Student: How can a small helical binder grip a site where exposed aromatic and aliphatic side chains lie among charged residues and open backbone groups? The target is an Xcc1710-like domain-containing protein from Burkholderiaceae.

Target sequence: MPDRAERTNPSRSSRSLSNLLSRRRHPLSIPSASGRESPKVKLHQDPSQALNTVTGYGPGYIEINKTRHNHSVIVAPEGEIQAWPVSAFDALEPAHFEALRALDPEVVIFGSGERLRFAHPRLTASLTSTRIGVDSMDTQAACRTYNILMSEGRRVVLVVLVDNGTPE

Starting minibinder: NPSPEEIEEYRRKIQRFFRRHEELLERIMPPEAAGEAEYLAEQVLFTFAARGMSIEEALHRAAEQLRQYGYPEELVRLFERELQ

Folding the sequences together gives this model.
Amino acid sequence: MPDRAERTNPSRSSRSLSNLLSRRRHPLSIPSASGRESPKVKLHQDPSQALNTVTGYGPGYIEINKTRHNHSVIVAPEGEIQAWPVSAFDALEPAHFEALRALDPEVVIFGSGERLRFAHPRLTASLTSTRIGVDSMDTQAACRTYNILMSEGRRVVLVVLVDNGTPE
Amino acid sequence: NPSPEEIEEYRRKIQRFFRRHEELLERIMPPEAAGEAEYLAEQVLFTFAARGMSIEEALHRAAEQLRQYGYPEELVRLFERELQ
């Protein structure tokens, strides 16, 4: 926060995006390992069997509860795995993130694919303006972060882009 | 590796930069865009620096991201000059 009171009214909450960044520092202290490995990655499932767990990922898929999905997904700790109706980073629209509000997330982890790519703030503004953080990560980091936060009982929602890329 | 304290220091420097240039930014970009640019710059800094990138390189990446997303070059060059 600035060290001086803003000249604007206290109702500057429309700019709360800065405040979310100041809080995000703590949740993002978990570093990603190496992101160069692109083949299959298998994660051990948490003994907490009621919670949706990422158990693997690779080119063109993500595995939740040992079930493979060949499309982008929305994952919450409980409930069914939903399809996320976007298959490319440059096709993202605000509605794709706005829809996540119905899951009442405390934080959203956005897995942008093999490479880290930052969601444009305009895309996530409806969430971040109400203090729901959205953190961009490559898929490996996103999946690991989701499993950790989920196992800690946090209301985390994971959205992962799964590219329909052709194996050329 | 930058410490958490160093990262927070530079996050606050980004906030002060945007506050310092508020009048200019109001003239060169749409409403709300300055807040969007600030959020993006802080997010990029934190994301890379927390993963071990030097503050200098993380700030360079933030400037590149602002440029890639089409924010005015006047903003980007001022950011590069004052934060690097």

Tutor: It has to cover the greasy parts without stranding polar groups away from water. Every structure and effect on binding here is a model's prediction, not a laboratory measurement. Initially, the binder's second helix lays V44, T47 and F48 against target F118, and Y39 and L40 against target P121. Binder E36 and R51 form salt bridges with target R122 and D138. Each design is compared with the incumbent, the best so far.

Student: What does Q65R do in the binder's third helix?

Tutor: It is predicted to destabilize the complex severely. Q65 rests against target F118, whereas the arginine variant cannot be placed reliably. A longer, charged side chain may fit poorly beside that ring.

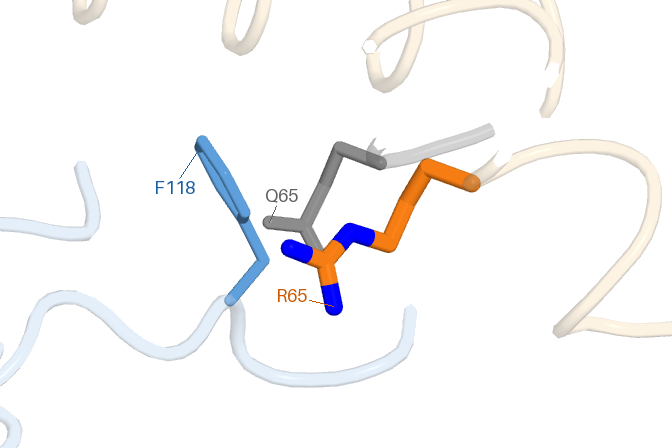
Binder swap Q65R near target F118, with the old side chain gray, the new one orange and target residues blue. Only one of the repeated predictions is pictured each time, with dashes for its possible hydrogen bonds; the text follows the consensus of the predictions, so the two can differ.

Student: What about R11L with F46A?

Tutor: Predicted stability stays about the same. In the first helix, R11 only grazes target L21, S22 and R25, and leucine makes no lasting contact. Position 46 in the second helix has none before or after, so there seems little to lose. The starting design stays.

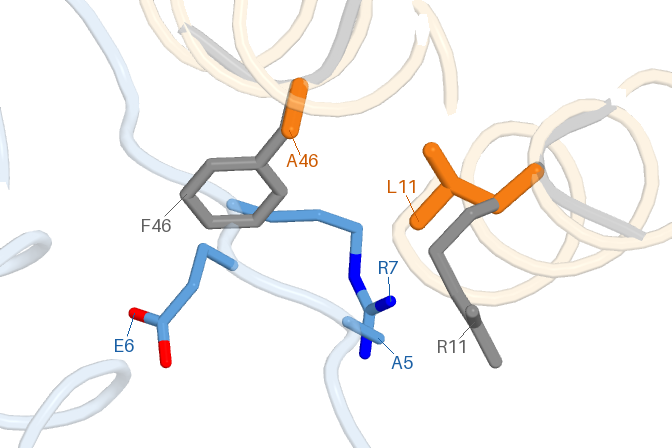
R11L and F46A, with target A5, E6 and R7.

Student: And E42Q with T47K, both in the second helix?

Tutor: The pair is predicted to destabilize the complex greatly, leaving no dependable binding arrangement. E42 only brushes target S18 and L21, while T47 lies against F118. Putting lysine's charge at that hydrophobic contact is the likelier problem, though the swaps are not separated.

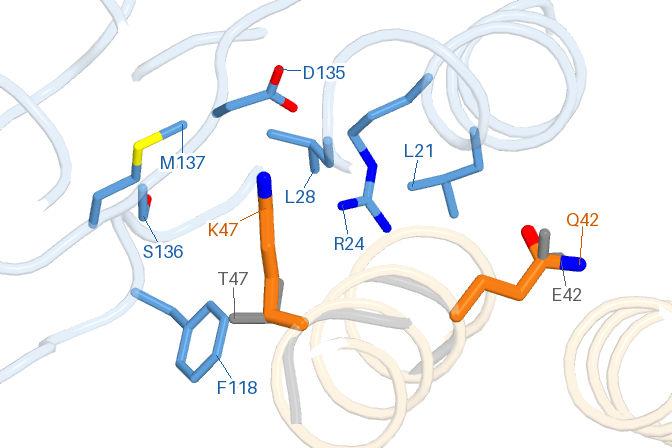
T47K and E42Q on the earlier pose, with target residues including L21, F118 and D135.

Student: Suppose E42Q comes with E36S instead?

Tutor: This design is predicted to destabilize the complex. Serine keeps position 36 in touch with target P121 but loses the salt bridge to R122, and Q42 has no stable contact. The lost charge pairing may matter, although either swap could contribute.

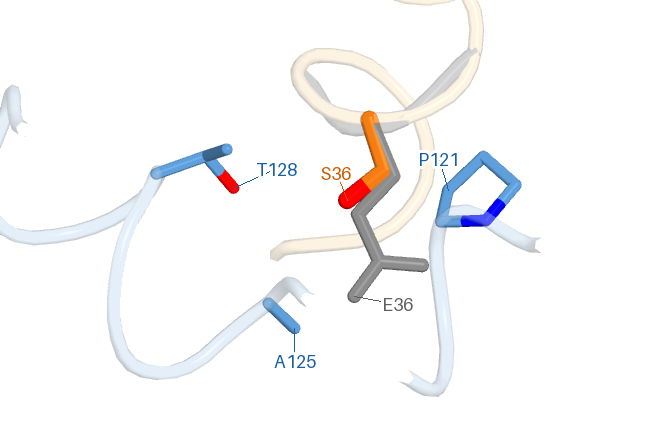
E36S, with target P121, A125 and T128.

Student: How do Q43L and A50R fare on that same helix?

Tutor: Together they are predicted to stabilize the complex, and the design becomes the incumbent. Leucine gives up glutamine's hydrogen bond to the target V134 backbone but stays against F118, plausibly a better match for a nonpolar ring. Position 50 has no consistent contact either way. As the binder resettles, its Y69 gains contact with target A119 and a hydrogen bond to the H120 backbone. Neither swap can take sole credit.

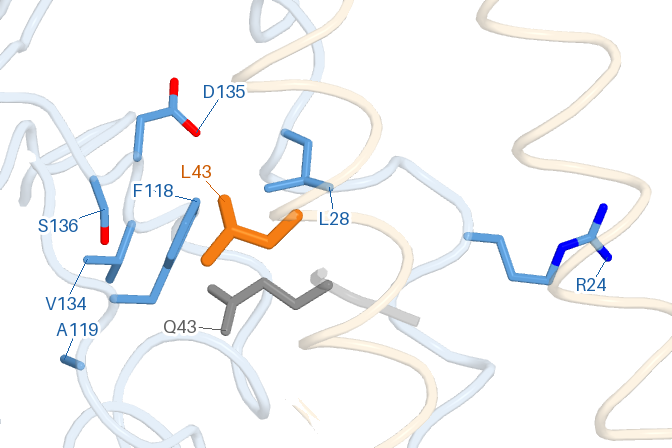
Q43L, with target residues including F118, A119 and V134.

Student: What happens with Q15A and G35L?

Tutor: The prediction shows no real change in stability, so neither is kept. Position 15 in the first helix stays out of steady contact. Leucine at 35, in the second, just reaches target L17, which glycine did not, but that touch is apparently too light to help.

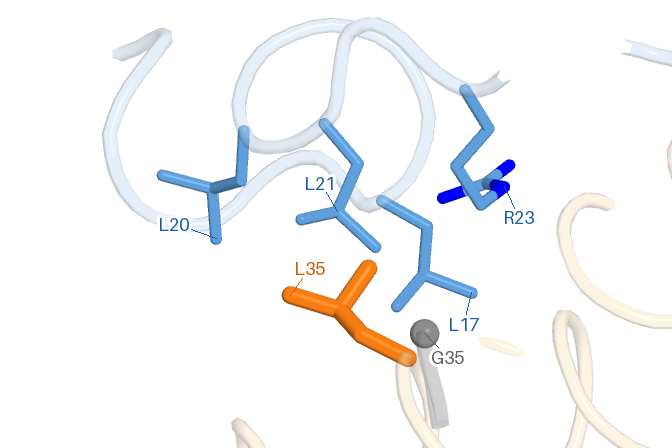
G35L, with target L17, L20, L21 and R23.

Student: F48Y adds a hydroxyl to a ring in the second helix. What follows?

Tutor: That swap is predicted to stabilize the complex and is carried forward. Tyrosine keeps phenylalanine's contacts with target L116 and F118. The binder moves somewhat, and its R51 trades the salt bridge with target D138 for a hydrogen bond to the S136 backbone. The hydroxyl has no evident target partner, so the contacts leave the gain unexplained.

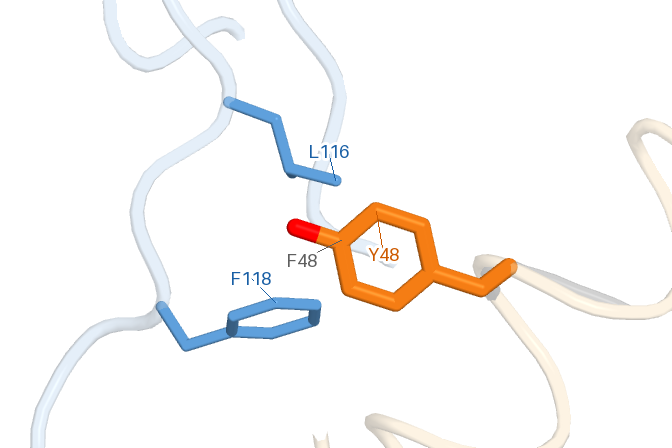
F48Y, with target L116 and F118.

Student: What of E8V, P31A, E36M and V44T together?

Tutor: They are predicted to destabilize the complex heavily, and no trustworthy pose emerges. In the incumbent, E8 skims target L17 and P31 has no regular contact. Methionine cannot reproduce E36's salt bridge to target R122, and threonine brings a hydroxyl to where V44 meets F118. Both are plausible costs, but neither is isolated.

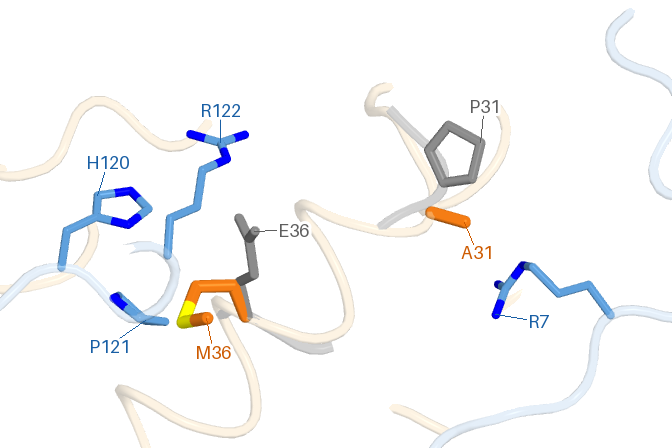
E36M and P31A on the earlier pose, with target R7, H120, P121 and R122.

Student: And R11L, E26M, E36W and V44Q?

Tutor: This combination is predicted to destabilize the complex, with the binder docking differently. W36 lies against target T55, G56 and Y57 instead of P121 and R122, and Q44 loses valine's contact with F118. Position 11 exchanges contact with target L17 for glancing touches on S18 and L21, while 26 remains uninvolved. The new tryptophan contacts apparently do not repay what is lost.

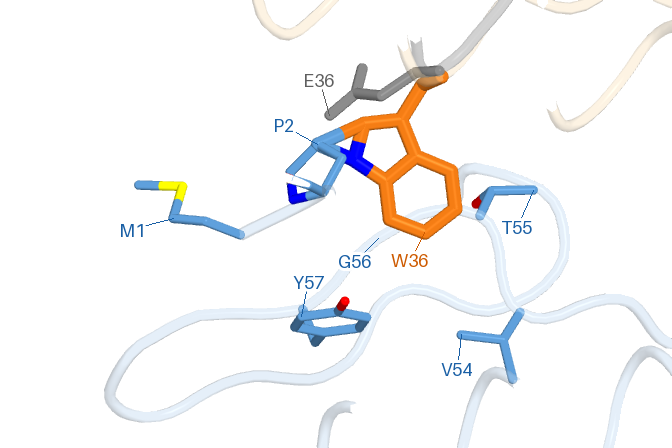
E36W, with target residues including T55, G56 and Y57.

Student: What does E26Q do alone?

Tutor: Predicted stability is essentially unchanged, and the incumbent stands. Neither side chain at this first-helix position engages the target steadily. Binder R51 switches from target S136 back to D138, which suggests that its choice of partner matters little.

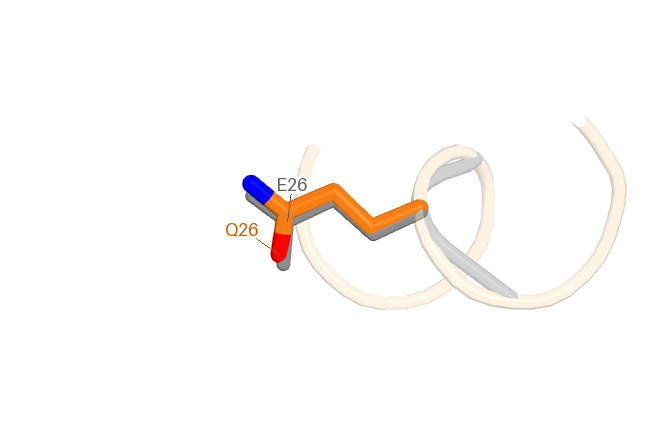
E26Q, with no target residue close enough to be drawn.

Student: How about Y39E in the second helix?

Tutor: Glutamate there is predicted to destabilize the complex. Tyrosine spans target P121 and T128, while glutamate retains only P121, in a different binding arrangement. A broad ring probably covers this surface better than a carboxylate, which is costly to take out of water.

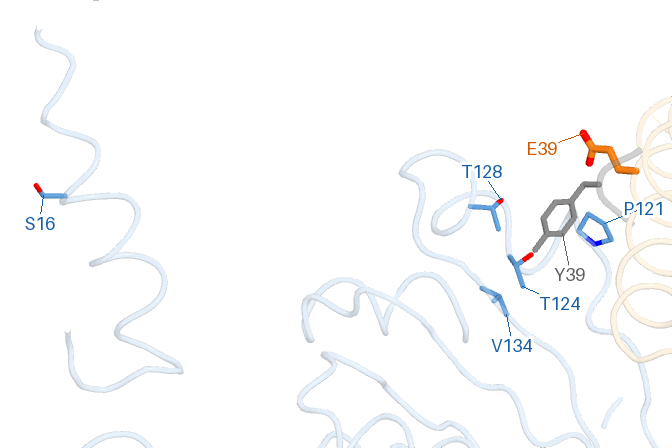
Y39E, with target residues including P121, T124 and T128.

Student: And a glutamate in the first helix, Q15E?

Tutor: The complex is predicted to be about as stable as before, so the swap is not adopted. Neither residue holds a target contact. Elsewhere, binder F46 picks up target H26 while binder T47 lets go of L116, changes that may offset each other.

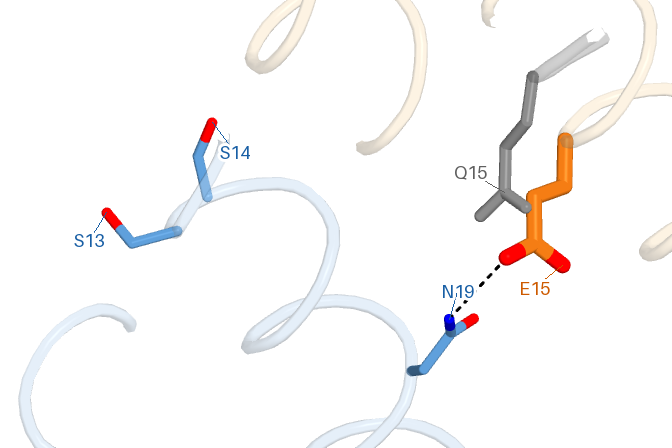
Q15E, with target S13, S14 and N19.

Student: What comes of R11D with R27A, also in the first helix?

Tutor: They are predicted to destabilize the complex sharply. Aspartate loses R11's contact with target L17, and position 27 has no firm contact in either form. Farther away, binder R51 loses its hydrogen bond to target S136, and binder Y69 loses its A119 contact and H120 hydrogen bond. Removing positive charge might disturb the binder's fold or placement, but the local contacts hardly explain so large an effect.

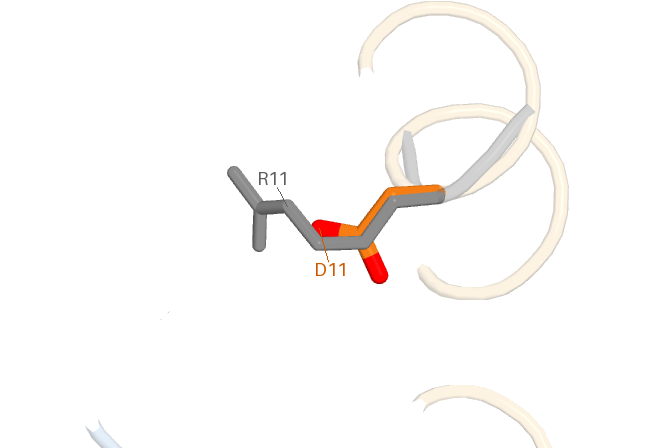
R11D, with no target residue near enough to be shown.

Student: What about Q15A, E26F, V44L and R50I?

Tutor: The set is predicted to destabilize the complex drastically, with no convincing placement of the binder. Positions 15 and 26 have no steady target contacts to lose. However, R50 forms a salt bridge with target D135 in this incumbent, which isoleucine cannot do, and leucine may crowd the spot where V44 meets F118. The blame cannot be divided.

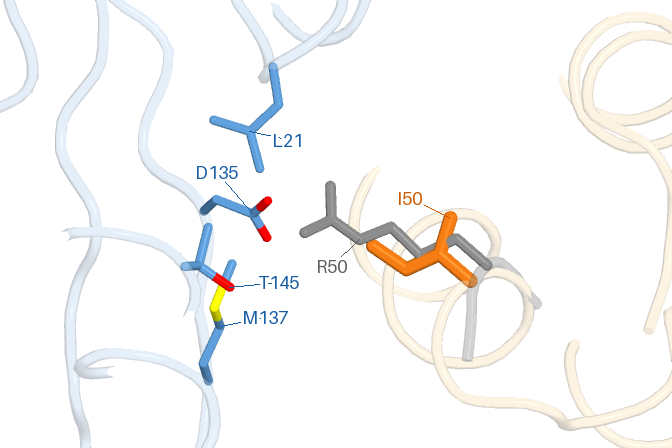
R50I on the earlier pose, with target L21, D135, M137 and T145.

Student: And A33D, R51M, R61K and Y71F?

Tutor: These are predicted to stabilize the complex, and all are kept. Methionine exchanges R51's hydrogen bond to the target S136 backbone for a light touch on L116. Position 33 in the second helix and 61 in the third stay out of steady contact, and loop position 71 still just brushes target H120. With the binder's adjustment, its Y39 gains target L21 and its F46 gains H26. That wider hydrophobic coverage may explain the benefit, but no single swap is shown to cause it.

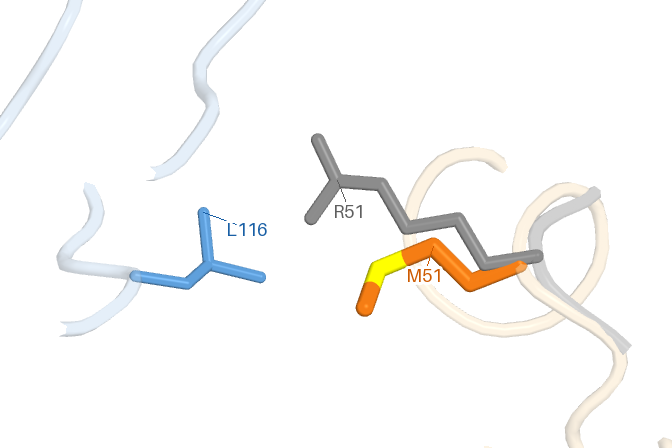
R51M, with target L116.

Student: Which design is best overall?

Tutor: That one, carrying A33D, Q43L, F48Y, A50R, R51M, R61K and Y71F. It is predicted to form a far more stable complex than the starting design, with a confidently modelled interface.

Final sequence: NPSPEEIEEYRRKIQRFFRRHEELLERIMPPEDAGEAEYLAELVLFTYARMGMSIEEALHKAAEQLRQYGFPEELVRLFERELQ

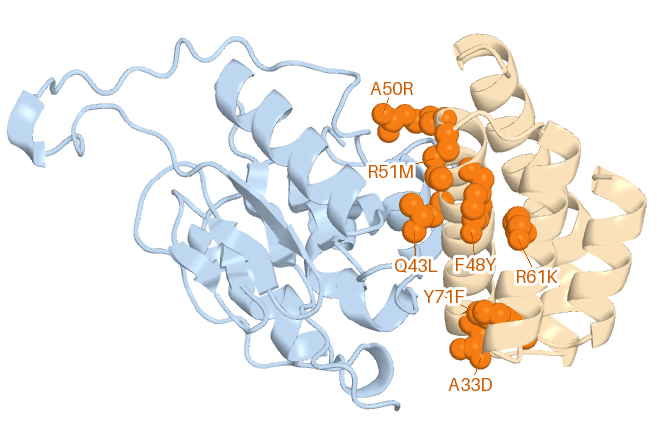
The final complex, with the target pale blue, the binder pale orange and side chains that differ from the start as orange spheres.

Student: So what does this target want from a binder?

Tutor: The predictions favor a largely nonpolar cradle around target F118, built from binder L43, V44, T47 and Y48 and bordered by neutral Q65. T47 and Y48 also cover target L116, and tyrosine is preferred to phenylalanine at 48. Around target P121, they favor aliphatic L40 and a broad ring at 39, which also reaches L21, R24 and T128. Binder Y69 supplies a ring against target A119 and H120 and hydrogen bonds to the F118 and H120 backbone. At the rim, binder F46 and R50 lie against target H26 and L28.

They argue against arginine at 65 and glutamate at 39. On weaker evidence from combined swaps, they also disfavor lysine at 47, replacing V44 or E36, and pairing R11D with R27A. Individual salt bridges seem less dependable than the hydrophobic contacts, since even E36 ends up against target H120 and P121 without its bridge to R122. Binder R11 and R19 finish near target R23, so more positive charge there would be expected to repel.